Interviewer: The target is a HicB family antitoxin from a type II toxin-antitoxin system of Piscirickettsia salmonis: MLRYKGYAAVVNFDDHDKILHGEILNIRDMVTFECEDLQGIELAFHNAVDDYVAMCKEKGRTPNKPYSGTTNLRLGTVLHEMCALAAAENDQSLNDWIIQQLNNSLHEHNNASKS

The starting design is a 66-residue minibinder: GPPPPRITLFRVKLADGKEHRVAVEDYPEAELHIQLGSGPPVVLRFPSEAEKREFVRAFKKFLRRL

Where do they meet?

Designer: The binder's first strand pairs with the target's strand at Met30 and Thr32, beside a target helix carrying Asp51, Tyr52 and Met55. All structures and outcomes here are model predictions, untested by experiment. Each step changes the binder and is compared with the reference, the best design so far.

Interviewer: Take F10L. Phe10, on that first strand, only grazes the target's Thr32. Does the change improve predicted binding?

Designer: No, it makes it worse, and the model finds no convincing pose. So light a contact doesn't explain the loss.

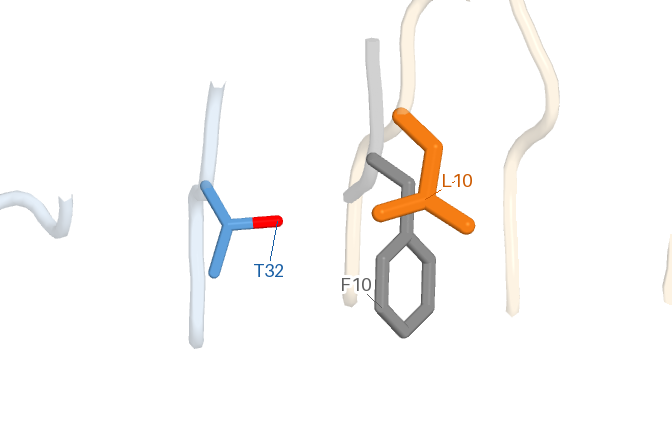
F10L beside Thr32, with the old side chain gray, the new one orange and target residues blue. Each close-up shows one of several predicted models, with close polar atoms joined by dashes; the text goes by what most predictions agree on, which may be fewer bonds.

Interviewer: Next come P4Y, L9F and E25D together. Loop residue Pro4 touches the target's Arg28 and Arg61, Leu9 rests against its Val31, Asp51 and Tyr52, and second-strand Glu25 forms a salt bridge with its Lys59. How does the prediction compare?

Designer: It fares far worse. No reliable pose emerges, and the blame can't be assigned to any one change.

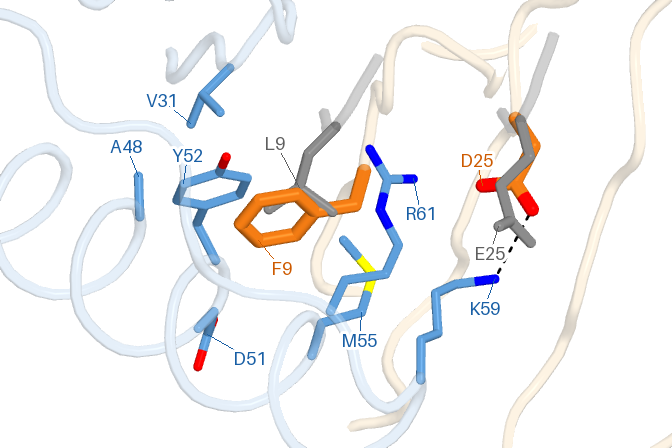
L9F and E25D with target residues including Val31, Tyr52 and Lys59.

Interviewer: In the first strand, Ile7 lies against the target's Asp29, Met55 and Arg61. Is the I7L variant predicted to be the better binder?

Designer: Yes, far better, and it becomes the reference. Leu7 keeps the strand pairing and trades Met55 for Tyr52, while the binder's Ala23 picks up Met55. Leucine branches farther from the backbone, which may suit this pose.

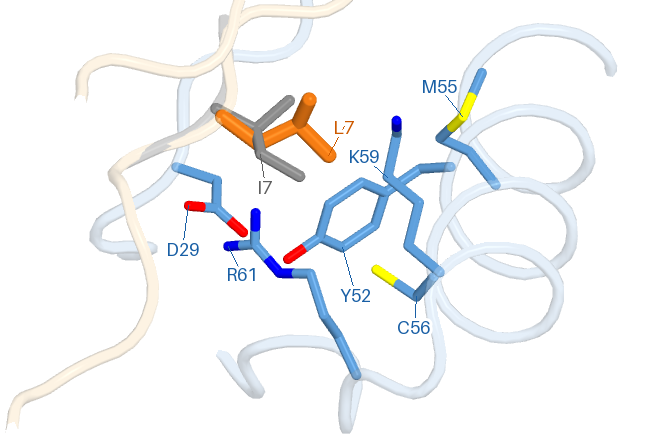
I7L with the target's Asp29, Tyr52, Met55 and Arg61.

Interviewer: Leu9 now touches the target's Asp51, Tyr52 and Met55. Does L9F alone weaken the modelled interaction?

Designer: Yes, it weakens it. Phe9 keeps those neighbors and adds Val31, so the contacts don't explain the loss. The ring may fit awkwardly in this arrangement.

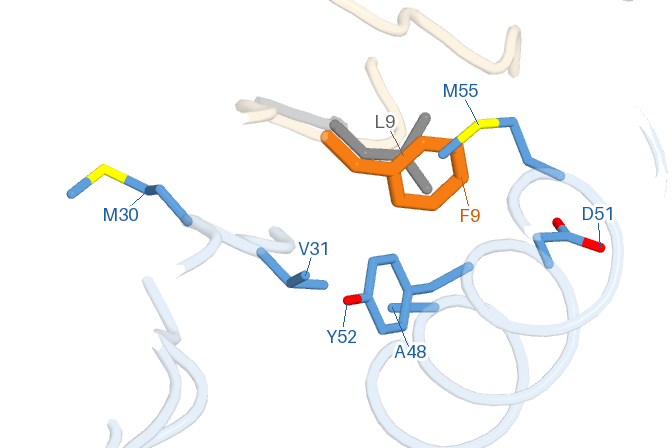
L9F with the target's Val31, Asp51, Tyr52 and Met55.

Interviewer: Farther along the strand, Arg11 forms a salt bridge with the target's Asp51. Is predicted binding preserved with R11S?

Designer: No, it's greatly reduced. Ser11 only brushes the target's strand at Thr32 to Glu34. Short and neutral, it presumably can't replace the charge pair.

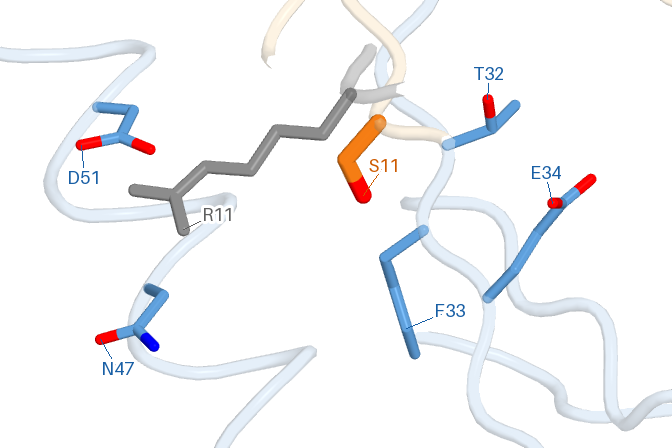
R11S with the target's Thr32, Phe33, Glu34 and Asp51.

Interviewer: Val56, in the binder's helix, has no lasting target contact. Does V56A improve predicted binding?

Designer: No, it's roughly neutral, and the reference stays. Ala56 makes no steady contact either, probably why trimming matters little.

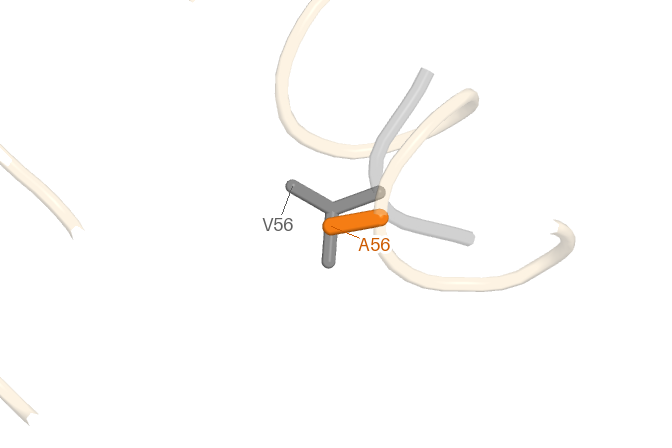
V56A, with no target residue near enough to draw.

Interviewer: Back to Arg11 and its bridge to the target's Asp51. How does R11I fare in the model?

Designer: It fares worse. Ile11 nestles against Phe33, Ala48 and Asp51, and its backbone pairs with Thr32. That packing seems to make up only partly for the missing charge.

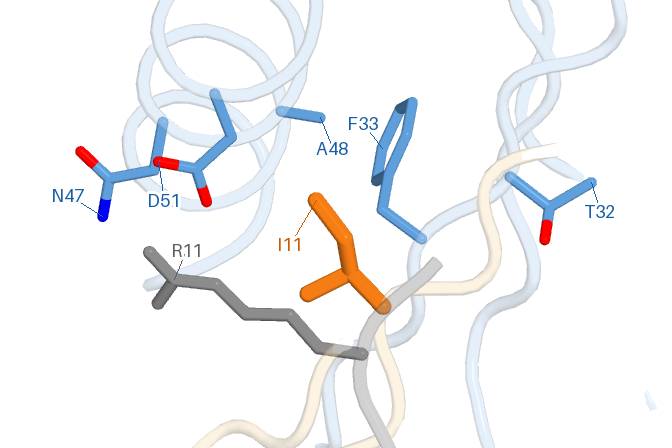
R11I with the target's Thr32, Phe33, Ala48 and Asp51.

Interviewer: L9E replaces the leucine lying against the target's Asp51, Tyr52 and Met55. Is it predicted to be the better binder?

Designer: No, far worse, with no trustworthy pose. Burying a carboxylate in a largely nonpolar patch, next to an aspartate, is probably costly.

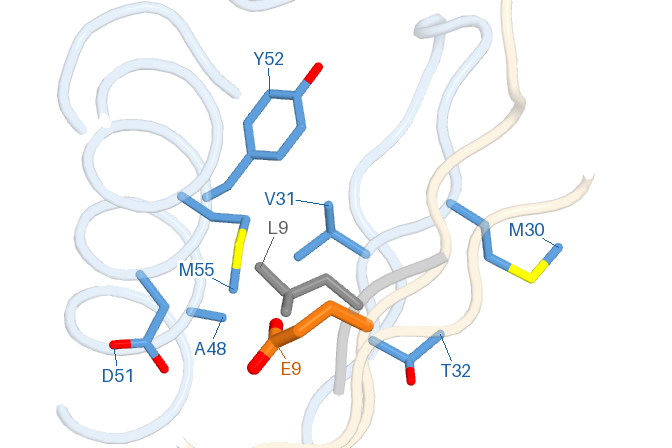
L9E laid onto the reference pose, with the target's Val31, Asp51, Tyr52 and Met55.

Interviewer: Now R6W, R11K and A23F. Arg6 lies along the target's Arg28 and hydrogen-bonds to its backbone, Arg11 bridges to Asp51, and Ala23 touches Met55. Do they weaken the predicted interaction?

Designer: Yes, greatly. Trp6 stays against Arg28 without the hydrogen bond, Phe23 still meets Met55, and Lys11 merely skims Glu34. Losing the Asp51 bridge is a plausible cause, though it isn't isolated here.

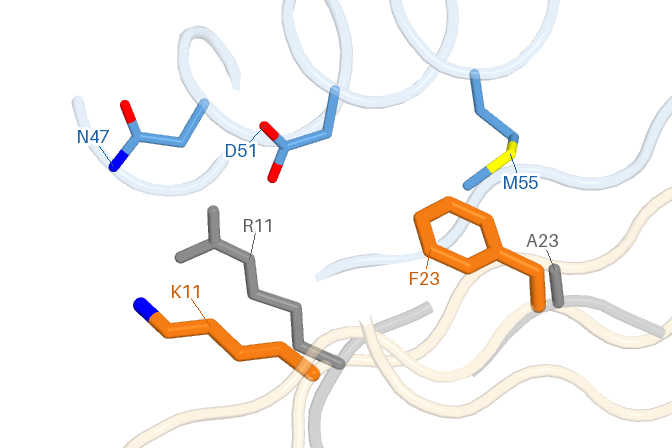
R11K and A23F with the target's Asn47, Asp51 and Met55.

Interviewer: Ser38 sits in a binder loop, with no steady hold on the target. Is predicted binding preserved with S38A?

Designer: Yes, essentially preserved, so the reference stands. Ala38 is equally unengaged, suggesting the hydroxyl contributes little here.

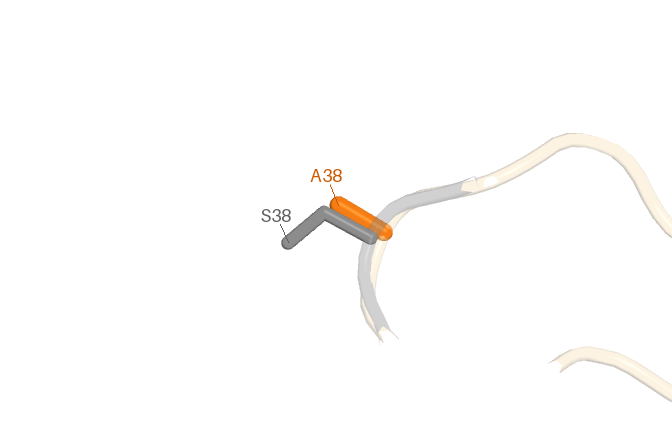
S38A, with no target residue within drawing range.

Interviewer: Consider L9F, V12L and K13R. Leu9 touches the target's Asp51, Tyr52 and Met55, while its strand neighbors Val12 and Lys13 make no regular contact. Does the set improve predicted binding?

Designer: No, it makes it far worse, and the pose is uncertain. L9F already hurts this reference alone, but the others' shares are unknown.

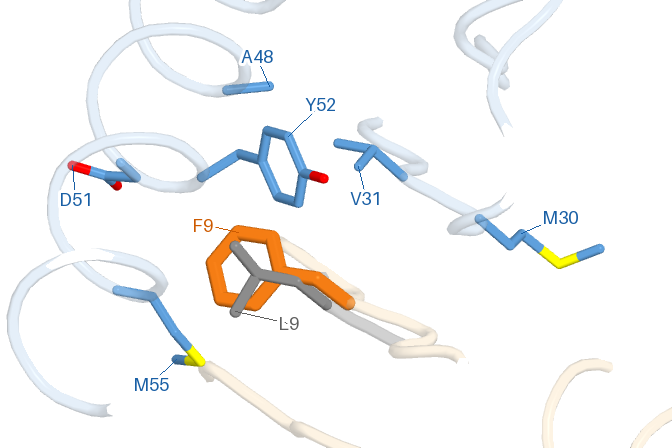
L9F with the target's Val31, Ala48, Tyr52 and Met55.

Interviewer: The binder's Arg21, on its second strand, leans on the target's Asp51 and Met55. How is R21S expected to fare?

Designer: It fares worse. Ser21 hydrogen-bonds to Asp51 but leaves Met55, and the binder's Leu9 loses Tyr52. A long side chain probably covers this helix better.

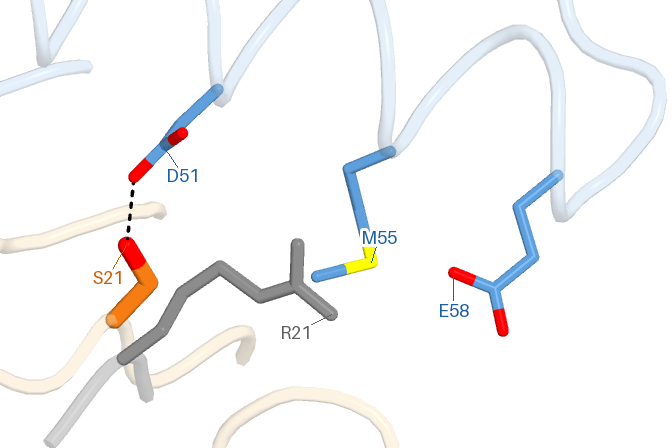
R21S with the target's Asp51, Met55 and Glu58.

Interviewer: Glu25 forms salt bridges with the target's Lys59 and Arg61. Is the E25I variant predicted to be the better binder?

Designer: Yes, far better, and it's the new reference. Ile25 has no steady target contact, but the pose shifts. Binder residues 4 to 6 lose hydrogen bonds to Arg28 and Arg61, and Leu7 gains backbone pairing with Thr32. Perhaps the bridges held the binder in a poorer alignment, or isoleucine steadies its strand.

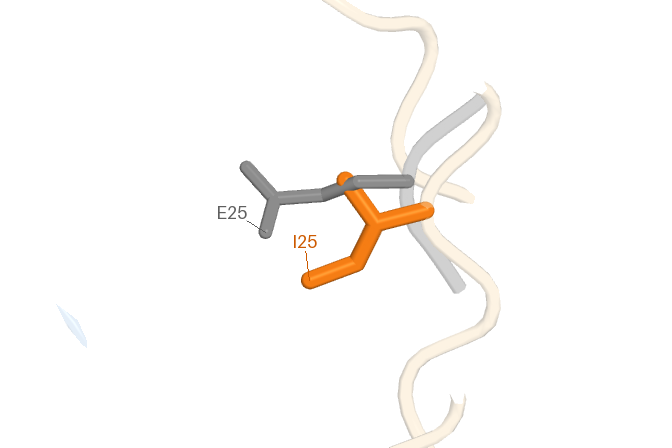
E25I with the two binders superimposed and no target residue close enough to draw.

Interviewer: In this pose, the binder's helical Arg64 touches the target's Ile19 and bridges to Glu34 and Glu36. Does R64P weaken the modelled interaction?

Designer: Yes, greatly. Pro64 holds none of those contacts, and the binder's Phe10 loses Glu34. Proline lacks both reach and a backbone NH, so it may also disturb the helix.

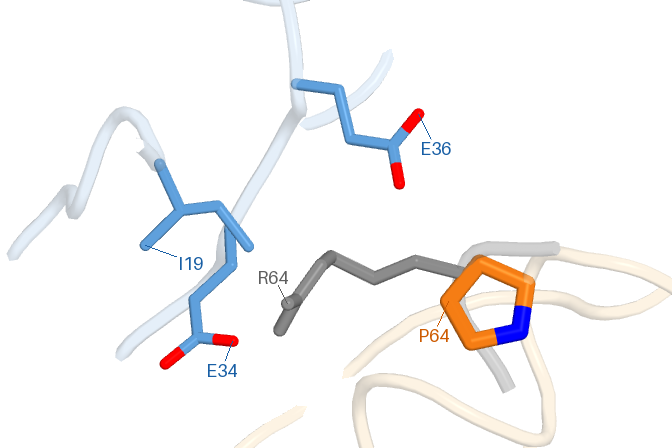
R64P with the target's Ile19, Glu34 and Glu36.

Interviewer: Next are R6Q, R21K and R57E. Arg6 rests on the target's Thr32, Arg21 covers Asp51 and Met55 and bridges to Glu58, and helical Arg57 engages His16 and Asp17. Is predicted binding preserved?

Designer: No, it's sharply reduced. Gln6 keeps Thr32, and Lys21 keeps the Glu58 bridge but loses Met55. Glu57 puts a negative charge beside Asp17, where there was a salt bridge. That repulsion is a likely contributor, though the changes can't be separated.

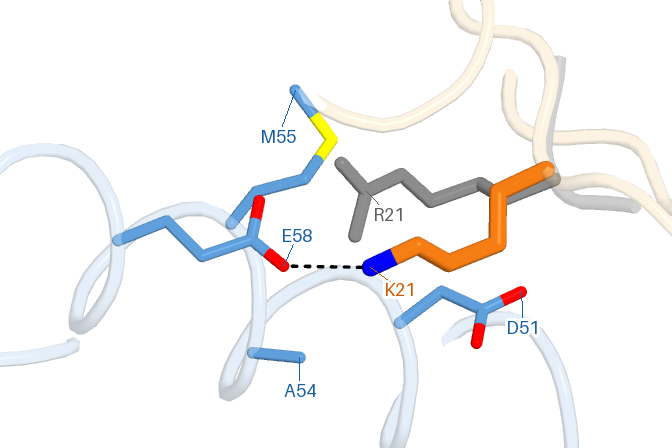
R21K with the target's Asp51, Ala54, Met55 and Glu58.

Interviewer: Pro2, near the binder's N-terminus, just brushes the target's Arg28. Does P2K improve predicted binding?

Designer: No, it's roughly neutral, and the reference holds. Lys2 finds no steady partner, so this tip probably matters little.

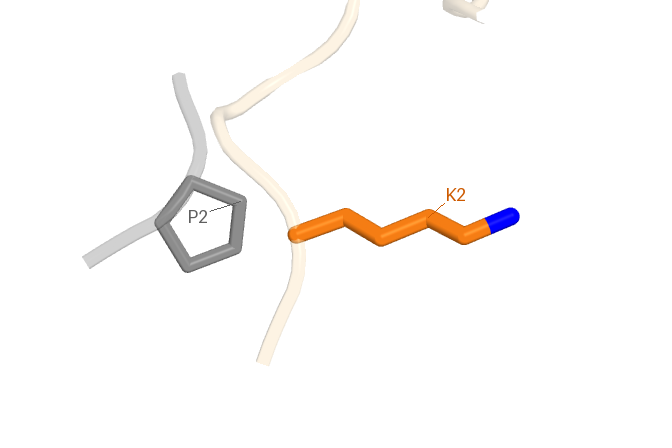
P2K, with no target residue close enough to show.

Interviewer: Now L7I, L9F and R64M. Leu7 touches the target's Met55, Leu9 sits against Ala48, Asp51 and Tyr52, and Arg64 bridges to Glu34 and Glu36. How does this variant fare in the prediction?

Designer: It fares better and becomes the reference. Ile7 keeps its backbone pairing but leaves Met55, while Phe9 extends its reach to Val31 and Met55. Met64 lies against Glu34, Cys35 and Glu36 without salt bridges. The shifted pose or Ile7 may accommodate a ring that hurt earlier, but no single change can take the credit.

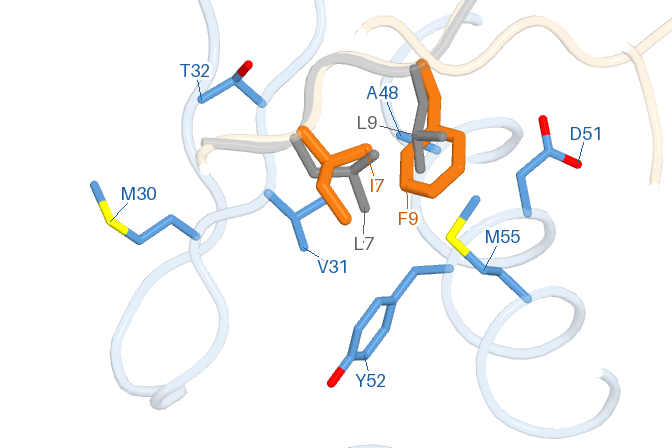
L9F and L7I with the target's Val31, Thr32, Ala48, Tyr52 and Met55.

Interviewer: Which design is best overall?

Designer: That last one, predicted to bind far better than the start, with a confidently modelled interface. It carries L9F, E25I and R64M, with position 7 back to isoleucine: GPPPPRITFFRVKLADGKEHRVAVIDYPEAELHIQLGSGPPVVLRFPSEAEKREFVRAFKKFLMRL

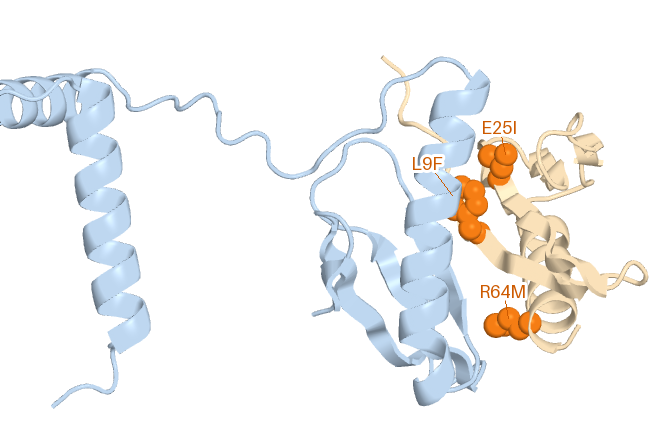
The final complex, with the target pale blue, the binder pale orange and side chains that differ from the start as orange spheres.

Interviewer: What does this target want from a binder?

Designer: The predictions favor a strand whose positions 7 and 9 pair with the target's Met30 and Thr32. Position 9 suits a hydrophobic side chain against Val31, Ala48, Tyr52 and Met55, though the best choices at 7 and 9 appear to depend on pose and neighbors. They favor keeping Phe10, and isoleucine over glutamate at 25.

Around that core, they favor positive binder residues facing the target's acids: Arg11 at Asp51, Arg21 across Met55 to Glu58, and Arg57, Lys60 and Lys65's counterpart in this design, Arg65, along Asp17, Glu34 and Glu36. Position 64 accommodates a long side chain, arginine or methionine.

They disfavor glutamate at 9, replacing Arg11, serine at 21, proline at 64 and, less certainly, an acid at 57.